# Side-chain swaps in a minibinder against a TlpA family reductase

The target was a TlpA family protein disulfide reductase from Bacteroidota.

Target sequence: MKKILLTAALIFTALFLSAQEKDNGNIVKTGDMVPDFKVKMFDGKETDIKALKGKVVLINFWATWCPSCIQELAVVQKEIIDRFAGKEFVFLPVSREDAYEKIAAFRKARGHNFPMGMDTDRSVYSKFAKISIPRNYVVDKTGKIVHMDIGYTPAQFKEMIEVIEKLLK

Starting binder sequence: MKYLSDEEARELVEKASSKEEVLDALDELQVPLPSKGSSEDFDGVEEFVSFISEEGNFYFFYQYKDGSSTYEVV

Predicted starting complex, target first:
């Protein structure tokens, strides 16, 4: 039996969100200082989270094998990059458990040019959570996690944008 | 490396009975590295394969523990 599941990923994500309060795999929580990490970027450079203090950071954990993550990244250019251009803001997407070649193929297929961290061994992700993607963490200018999401819905994404907007005022 | 068109990709995932059939077809056609892995993040899924079409759409083929299969396109 074969069925097309275009909407199943969104429904699956929404169901996980409704059950999250008991065991959602969180290691960090709102109010914590962001864990220290360095991540190798697709362009060969390294990003150190400590060097981003003074800016609002959106950390997005995703993977090429995650349908709802791909749906989320499809709106990022307009709703994140263009929206916050010129602000004291950094978008830091980090691919979990993808090889370089898979990330490269994804970026080419979707025409994405924004920065991309590579967490091929899951070591950065594992400081934040045990399971589930996509995950978003909004870090304020002092390095404190002020907003966290698991999964993707347009409503969650809009609320997250509003949090970032308030921080950048 | 050669990508499948959306028409070819849809035919493959609609006709395949198993993950192995999808992988064999992709390997034979030298389609860019498919993702294959455990079902840790997917409820009820035993194994999956994903790949990208020529048009840039992502195809996910899921094989469930009960022997059934489904697919989705993003």
């Amino acid at each position: 039996m074969k069925k097309i599941l275009l909407t199943a990923a969104l429904i699956f994500t929404a169901l996980f969100l409704s059950a999250q309060e008991k065991d959602n795999g969180n290691i960090v929580k709102t109010g914590d200082m962001v864990p220290d990490f360095k991540v190798k970027m697709f362009d060969g450079k390294e990003t150190d989270i400590k060097a981003l203090k003074g800016k609002v950071v959106l950390i997005n954990f995703w993977a090429t094998w995650c349908p709802s993550c791909i749906q989320e990244l499809a709106v990022v250019q307009k709703e994140i990059i263009d929206r916050f251009a010129g602000k004291e803001f950094v978008f830091l997407p980090v691919s979990r458990e993808d090889a370089y070649e898979k990330i490269a193929a994804f970026r080419k297929a979707r025409g994405h040019n924004f920065p991309m961290g590579m967490d091929t061994d899951r070591s950065v992700y594992s400081k934040f959570a045990k399971i589930s993607i996509p995950r978003n963490y909004v870090v304020d200018k002092t390095g404190k996690i002020v907003h966290m999401d698991i999964g993707y819905t347009p409503a969650q994404f809009k609320e997250m944008i509003e949090v970032i907007e308030k921080l950048l005022k | 490396m050669k990508y499948l068109s959306d028409e070819e990709a849809r035919e493959l995932v609609e006709k395949a009975s198993s993950k192995e059939e999808v992988l064999d077809a992709l390997d034979e056609l030298q389609v860019p590295l498919p993702s294959k892995g455990s079902s840790e993040d997917f409820d009820g899924v035993e194994e999956f394969v994903s790949f990208i079409s020529e048009e840039g759409n992502f195809y996910f083929f899921y094989q469930y523990k009960d022997g059934s299969s489904t697919y989705e396109v993003v």

Computed predictions, rather than measurements, lie behind every structure and outcome described here.

1. For the binder swap Ser69 to Val, the predicted change in binding was negligible. Neither side chain made steady contact with the target from this spot on strand 4. The starting sequence remained the working design.

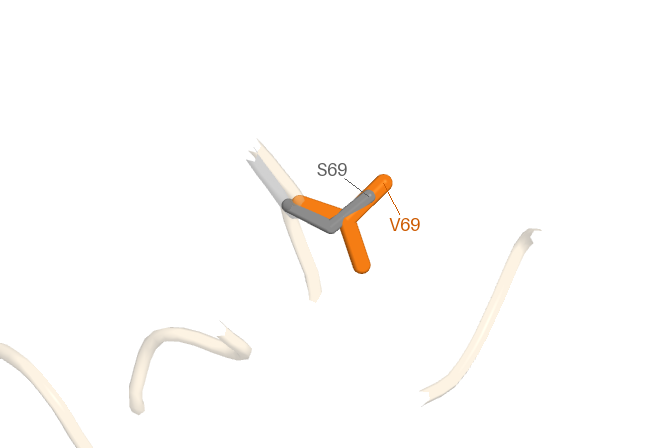
Ser69 to Val, with the old binder laid onto the new pose; old side chains are gray, new ones orange and target residues blue, though none is near enough to appear here. The close-ups each come from a single predicted structure, whose polar contacts are dashed; the text goes by what most predictions agree on, which may be fewer bonds.

2. With Tyr71 to Phe engineered into the binder, the target was predicted to find it much the same partner. This strand 4 position had no lasting target contact with or without its hydroxyl, and Tyr stayed.

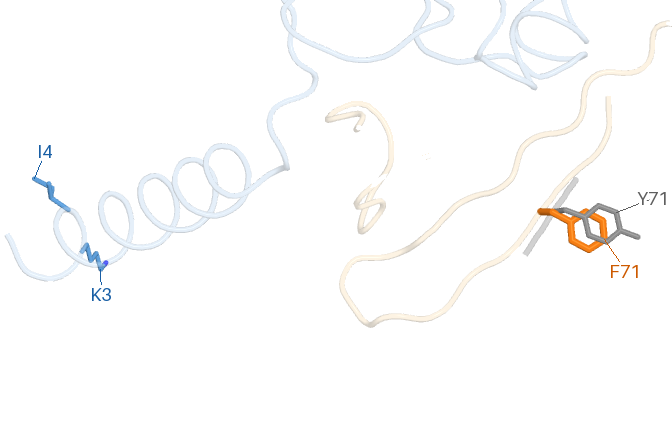
Tyr71 to Phe, with target Lys3 and Ile4.

3. What the Phe58 to Tyr mutant did to predicted binding was improve it. The ring, on strand 3, still lay against target Ile70 and Phe106 but left Arg110. Elsewhere, target Lys102 gained packing from binder Leu33 and a hydrogen bond from the backbone of binder Pro34, so the added hydroxyl may have helped by shifting how the binder sat. Tyr58 entered the working design.

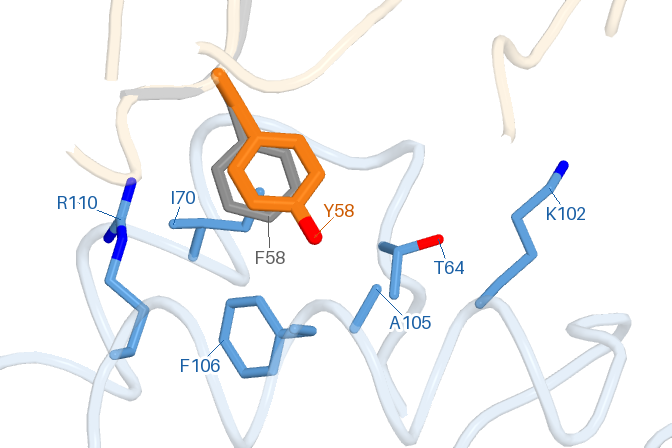
Phe58 to Tyr, with target Ile70, Lys102, Phe106 and Arg110.

4. The predicted change in binding for Gly56 to Gln was a decrease. On strand 3, the glycine backbone had hydrogen-bonded to target Arg110, whereas Gln rested against target Ala109 without that bond. Binder Ser35 also lost a hydrogen bond to target Lys102, amid other shifts. A side chain here probably hindered the backbone's close approach, and Gly was kept.

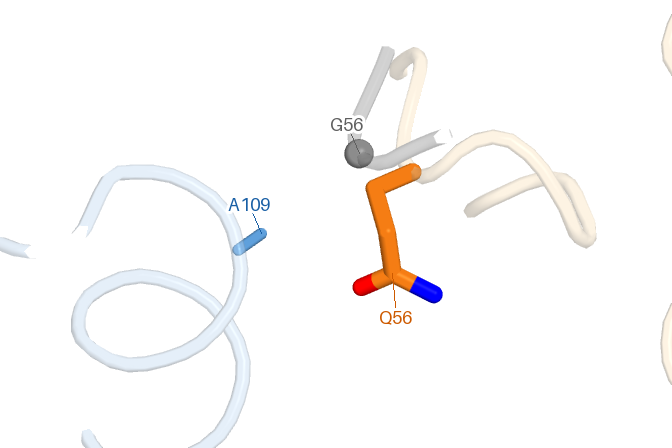
Gly56 to Gln, with target Ala109.

5. With Lys2 to Arg and Tyr64 to Asn built in, the target was expected to find the binder a tighter partner. Neither loop position 2 nor position 64 on strand 3 steadily touched the target, before or after. Binder Asp41 picked up packing against target Trp65, but the contacts offered no clear explanation, and neither swap could be credited alone. Both were carried forward.

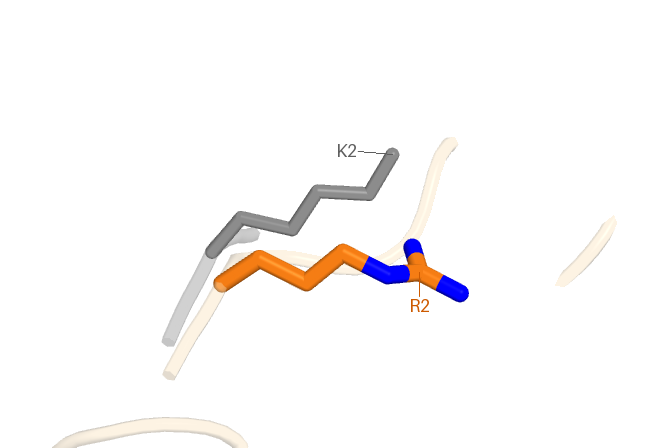
Lys2 to Arg, with no target residue near enough to draw.

6. Relative to the working design, the mutant combining Pro34 to Asn and Tyr58 to Phe reduced predicted binding. In its loop, Asn34 added a hydrogen bond to the backbone of target Thr64, while Phe58 added contact with target Ala109 and Arg110. However, binder Leu33 left target Glu101, and binder Ser35 lost its bond to target Lys102. These losses may have outweighed the gains, and both swaps were dropped.

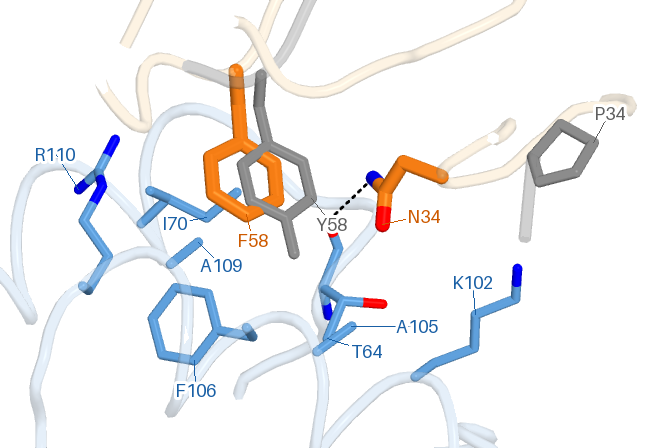
Pro34 to Asn and Tyr58 to Phe, with target Thr64, Ile70, Lys102, Phe106, Ala109 and Arg110.

7. For Asp43 to Glu, the computed change in binding was essentially none. Lengthening this acidic loop residue left it still without a steady partner on the target, and Asp stayed.

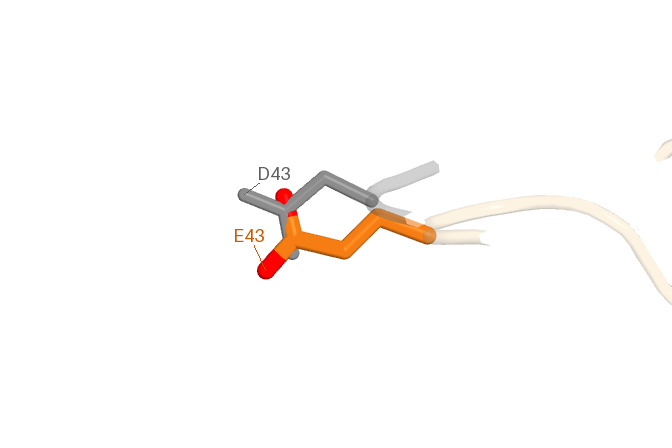
Asp43 to Glu, with no target residue near enough to draw.

8. With Phe48 to Trp and Phe60 to Tyr introduced, the binder was modelled as an about equally tight partner. Trp48, on strand 2, stayed against target Trp65. Tyr60, on strand 3, kept target Trp65 and Pro67, traded Ile70 for Cys66 and hydrogen-bonded to the Thr64 backbone. Binder Ser35 and Ser50 also reached target Trp65. The extra contacts brought no evident advantage, and neither swap was kept.

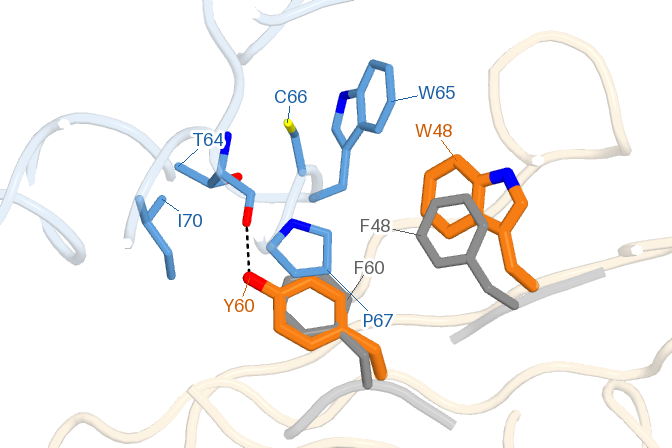
Phe48 to Trp and Phe60 to Tyr, with target Thr64, Trp65, Cys66, Pro67 and Ile70.

9. What Ile52 to Leu did to computed binding was strengthen it. In the working design, this strand 2 residue had touched only target Ala105, whereas Leu reached Ala109 as well, one helical turn along. Moving the branch point outward probably suited the shallow nonpolar surface of these alanines. Leu52 joined the working design.

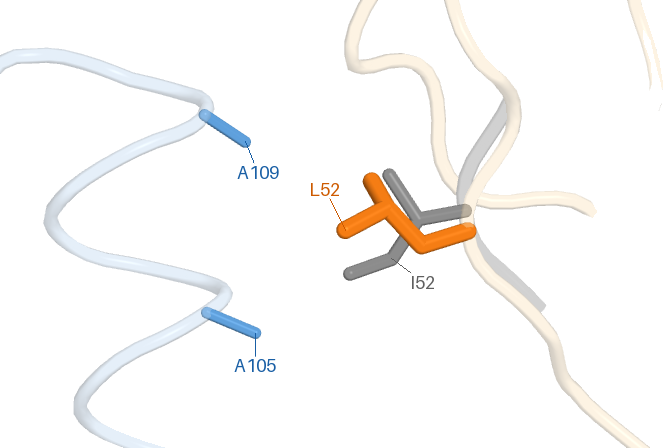
Ile52 to Leu, with target Ala105 and Ala109.

10. The predicted effect of Tyr3 to Glu with Phe42 to Leu was a decrease in binding. Both positions lay in loops. Tyr3 had only grazed target Ala105, and Glu made no steady contact. Phe42 had rested on target Trp65 and Pro67, which Leu scarcely reached. Lost ring packing seemed the likelier cause, though neither swap was tested alone, and both were discarded.

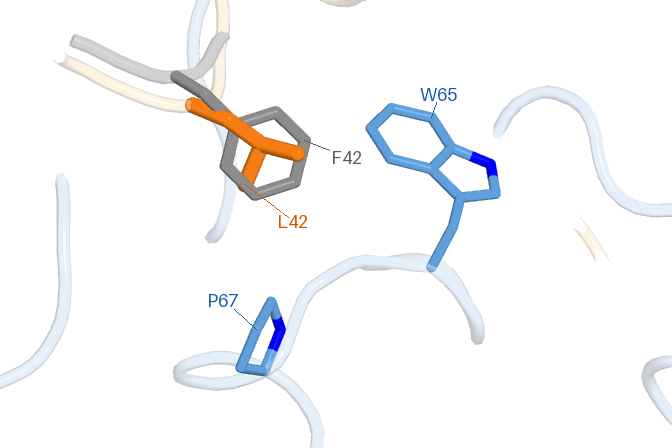
Phe42 to Leu, with target Trp65 and Pro67.

11. With Asn57 to Gln and Glu72 to Val engineered in, the target was predicted to find the binder a looser partner. Position 57, on strand 3, merely brushed target Arg110 either way. On strand 4, Glu72 had leaned on target Pro67, but the shorter Val hardly met it. That loss may have mattered, although binder Phe60 gained contact with target Cys66 and the swaps were not separated. Neither was retained.

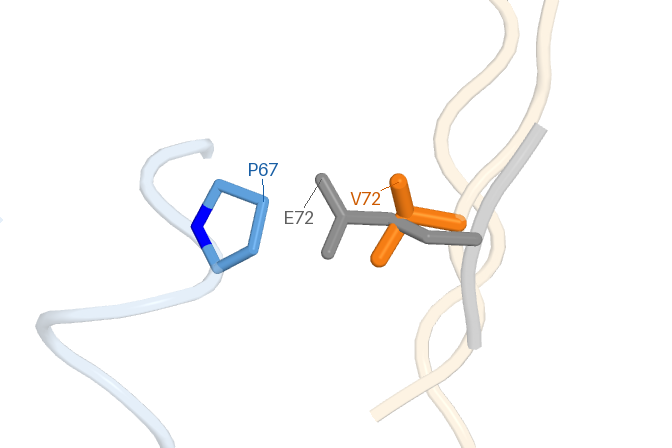
Glu72 to Val, with target Pro67.

12. Relative to the working design, Tyr58 to Phe alone greatly reduced predicted binding. Phe kept target Ile70 and Phe106 and regained Arg110, but binder Leu52 came away from target Ala105. As in mutant 3, the hydroxyl seemed to matter through the seating of other residues, since it showed no hydrogen bond of its own to the target. Tyr stayed.

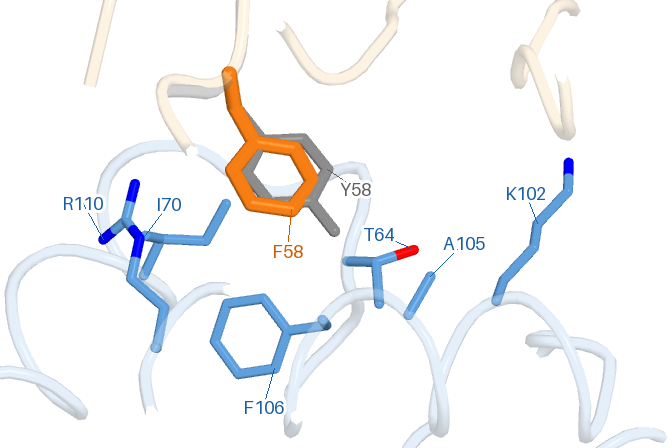
Tyr58 to Phe, with target Ile70, Ala105, Phe106 and Arg110.

13. For Gly56 to Glu, the predicted change in binding was a large decrease. Glycine had offered its backbone to target Arg110, but the mutant could not be placed reliably on the target, so its contacts were unknown. Together with the Gln result, this suggested too little room for a long side chain, even one opposite in charge to the arginine. Gly remained.

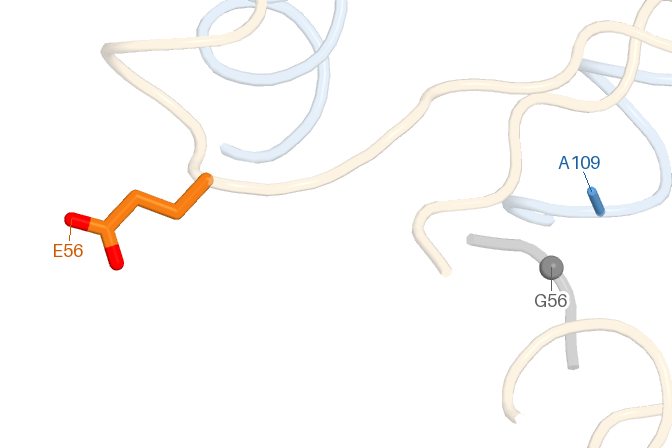
Gly56 to Glu, laid onto the earlier design's pose, with target Ala109.

14. With Asp41 to Gln built in, the target was expected to find the binder a largely unchanged partner. This loop residue stayed against target Trp65 but gave up a salt bridge to Arg96 and a hydrogen bond to the Ser132 backbone. Gln instead touched target Ser132 and bonded to the Ile133 backbone, while binder Phe42 left target Trp65. The new contacts apparently offset the lost ones, and Asp was kept.

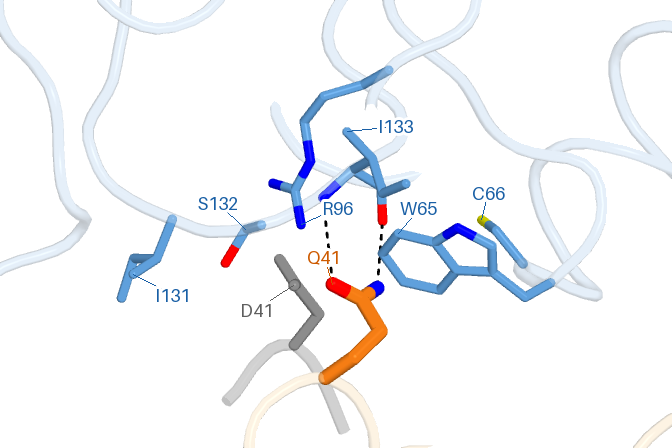
Asp41 to Gln, with target Trp65, Arg96, Ser132 and Ile133.

15. What Asp43 to Pro did to modelled binding was essentially nothing. Neither residue held a steady target contact, and the loop seemed to tolerate both the lost charge and a stiffer backbone. The working design stood.

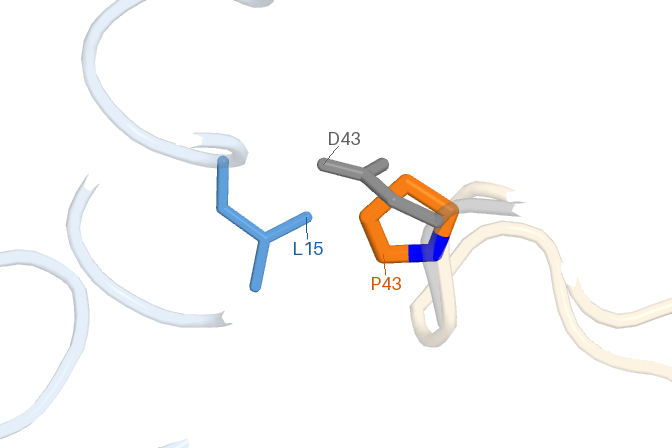
Asp43 to Pro, with the old binder laid onto the new pose and target Leu15 drawn.

16. The computed change in binding for Val74 to Leu was a decrease. At the end of strand 4, both residues nestled against target Pro67, Ile70 and Gln71 and made a backbone hydrogen bond to target Arg110, so the contacts did not explain the result. The more compact, strand-favoring Val may have fitted better, and it stayed.

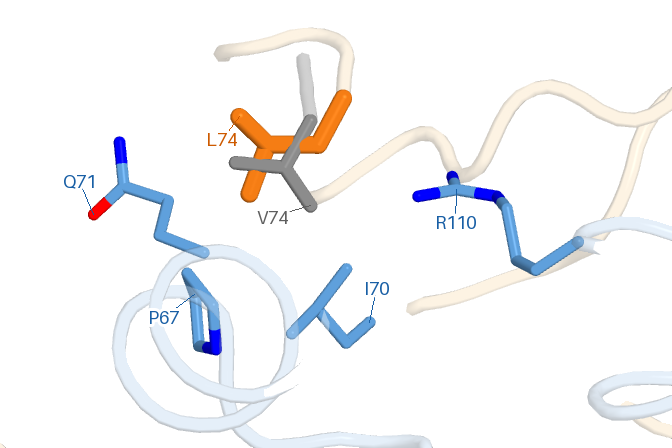
Val74 to Leu, with target Pro67, Ile70, Gln71 and Arg110.

17. With Asp43 to Leu and Glu72 to Trp introduced, the binder was predicted to be a far looser partner. Position 43 still had no steady contact, and Trp72 lay against target Pro67 as Glu had. Since position 43 had tolerated Glu and Pro, suspicion fell on the bulky Trp, although the contacts gave no explanation and neither swap was isolated. Both were dropped.

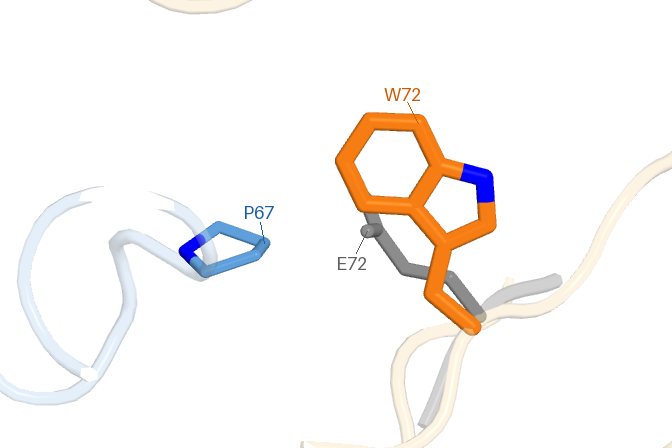
Glu72 to Trp, with target Pro67.

18. What Leu52 to Lys did to predicted binding was reduce it sharply. Leu had covered target Ala105 and Ala109, whereas no trustworthy arrangement of the complex emerged with Lys. A charged group was probably costly against alanines, whose methyl groups cannot replace the water it sheds. Leu was kept.

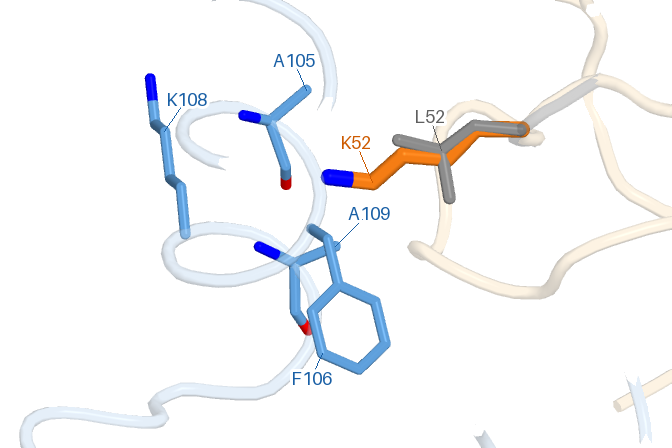
Leu52 to Lys, laid onto the earlier design's pose, with target Ala105, Phe106, Lys108 and Ala109.

The best design overall came from mutant 9 and carried Lys2 to Arg, Ile52 to Leu, Phe58 to Tyr and Tyr64 to Asn. Its predicted binding was far better than that of the starting design, and its interface was modelled with confidence.

Final binder sequence: MRYLSDEEARELVEKASSKEEVLDALDELQVPLPSKGSSEDFDGVEEFVSFLSEEGNYYFFYQNKDGSSTYEVV

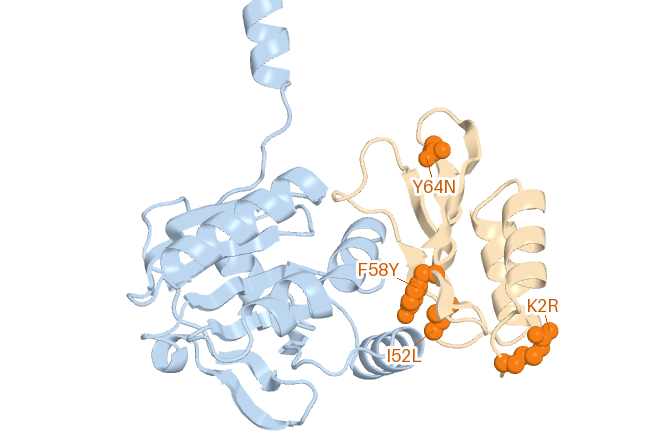
The whole final complex, with the target pale blue, the binder pale orange and the side chains that differ from the start as orange spheres.

Against this target, the predictions favored closely fitted nonpolar and aromatic side chains. The clearest preferences were for binder Tyr58 over Phe against target Ile70 and Phe106, binder Leu52 across target Ala105 and Ala109, and binder Gly56 with its backbone bonded to target Arg110. Binder Phe42, Phe48 and Phe60 gathered around target Trp65, and other aromatics were tolerated together at 48 and 60. Binder Glu72 and the compact Val74 covered target Pro67.

Polar contacts completed the modelled interface. Binder Pro34 and Ser35 hydrogen-bonded to target Lys102, and binder Glu40 and Asp41 formed salt bridges with target Arg122 and Arg96, respectively, although neutral Gln served about as well at 41. Binder Arg2 and Asn64 were favored as a pair for unclear reasons, while single swaps at 43, 69 and 71 made little difference.

In the binder, the predictions disfavored long side chains at 56, Lys at 52, loss of the hydroxyl at 58 and Leu at 74. On the weaker evidence of paired swaps, they also argued against losing the ring at 42 or placing Val or Trp at 72.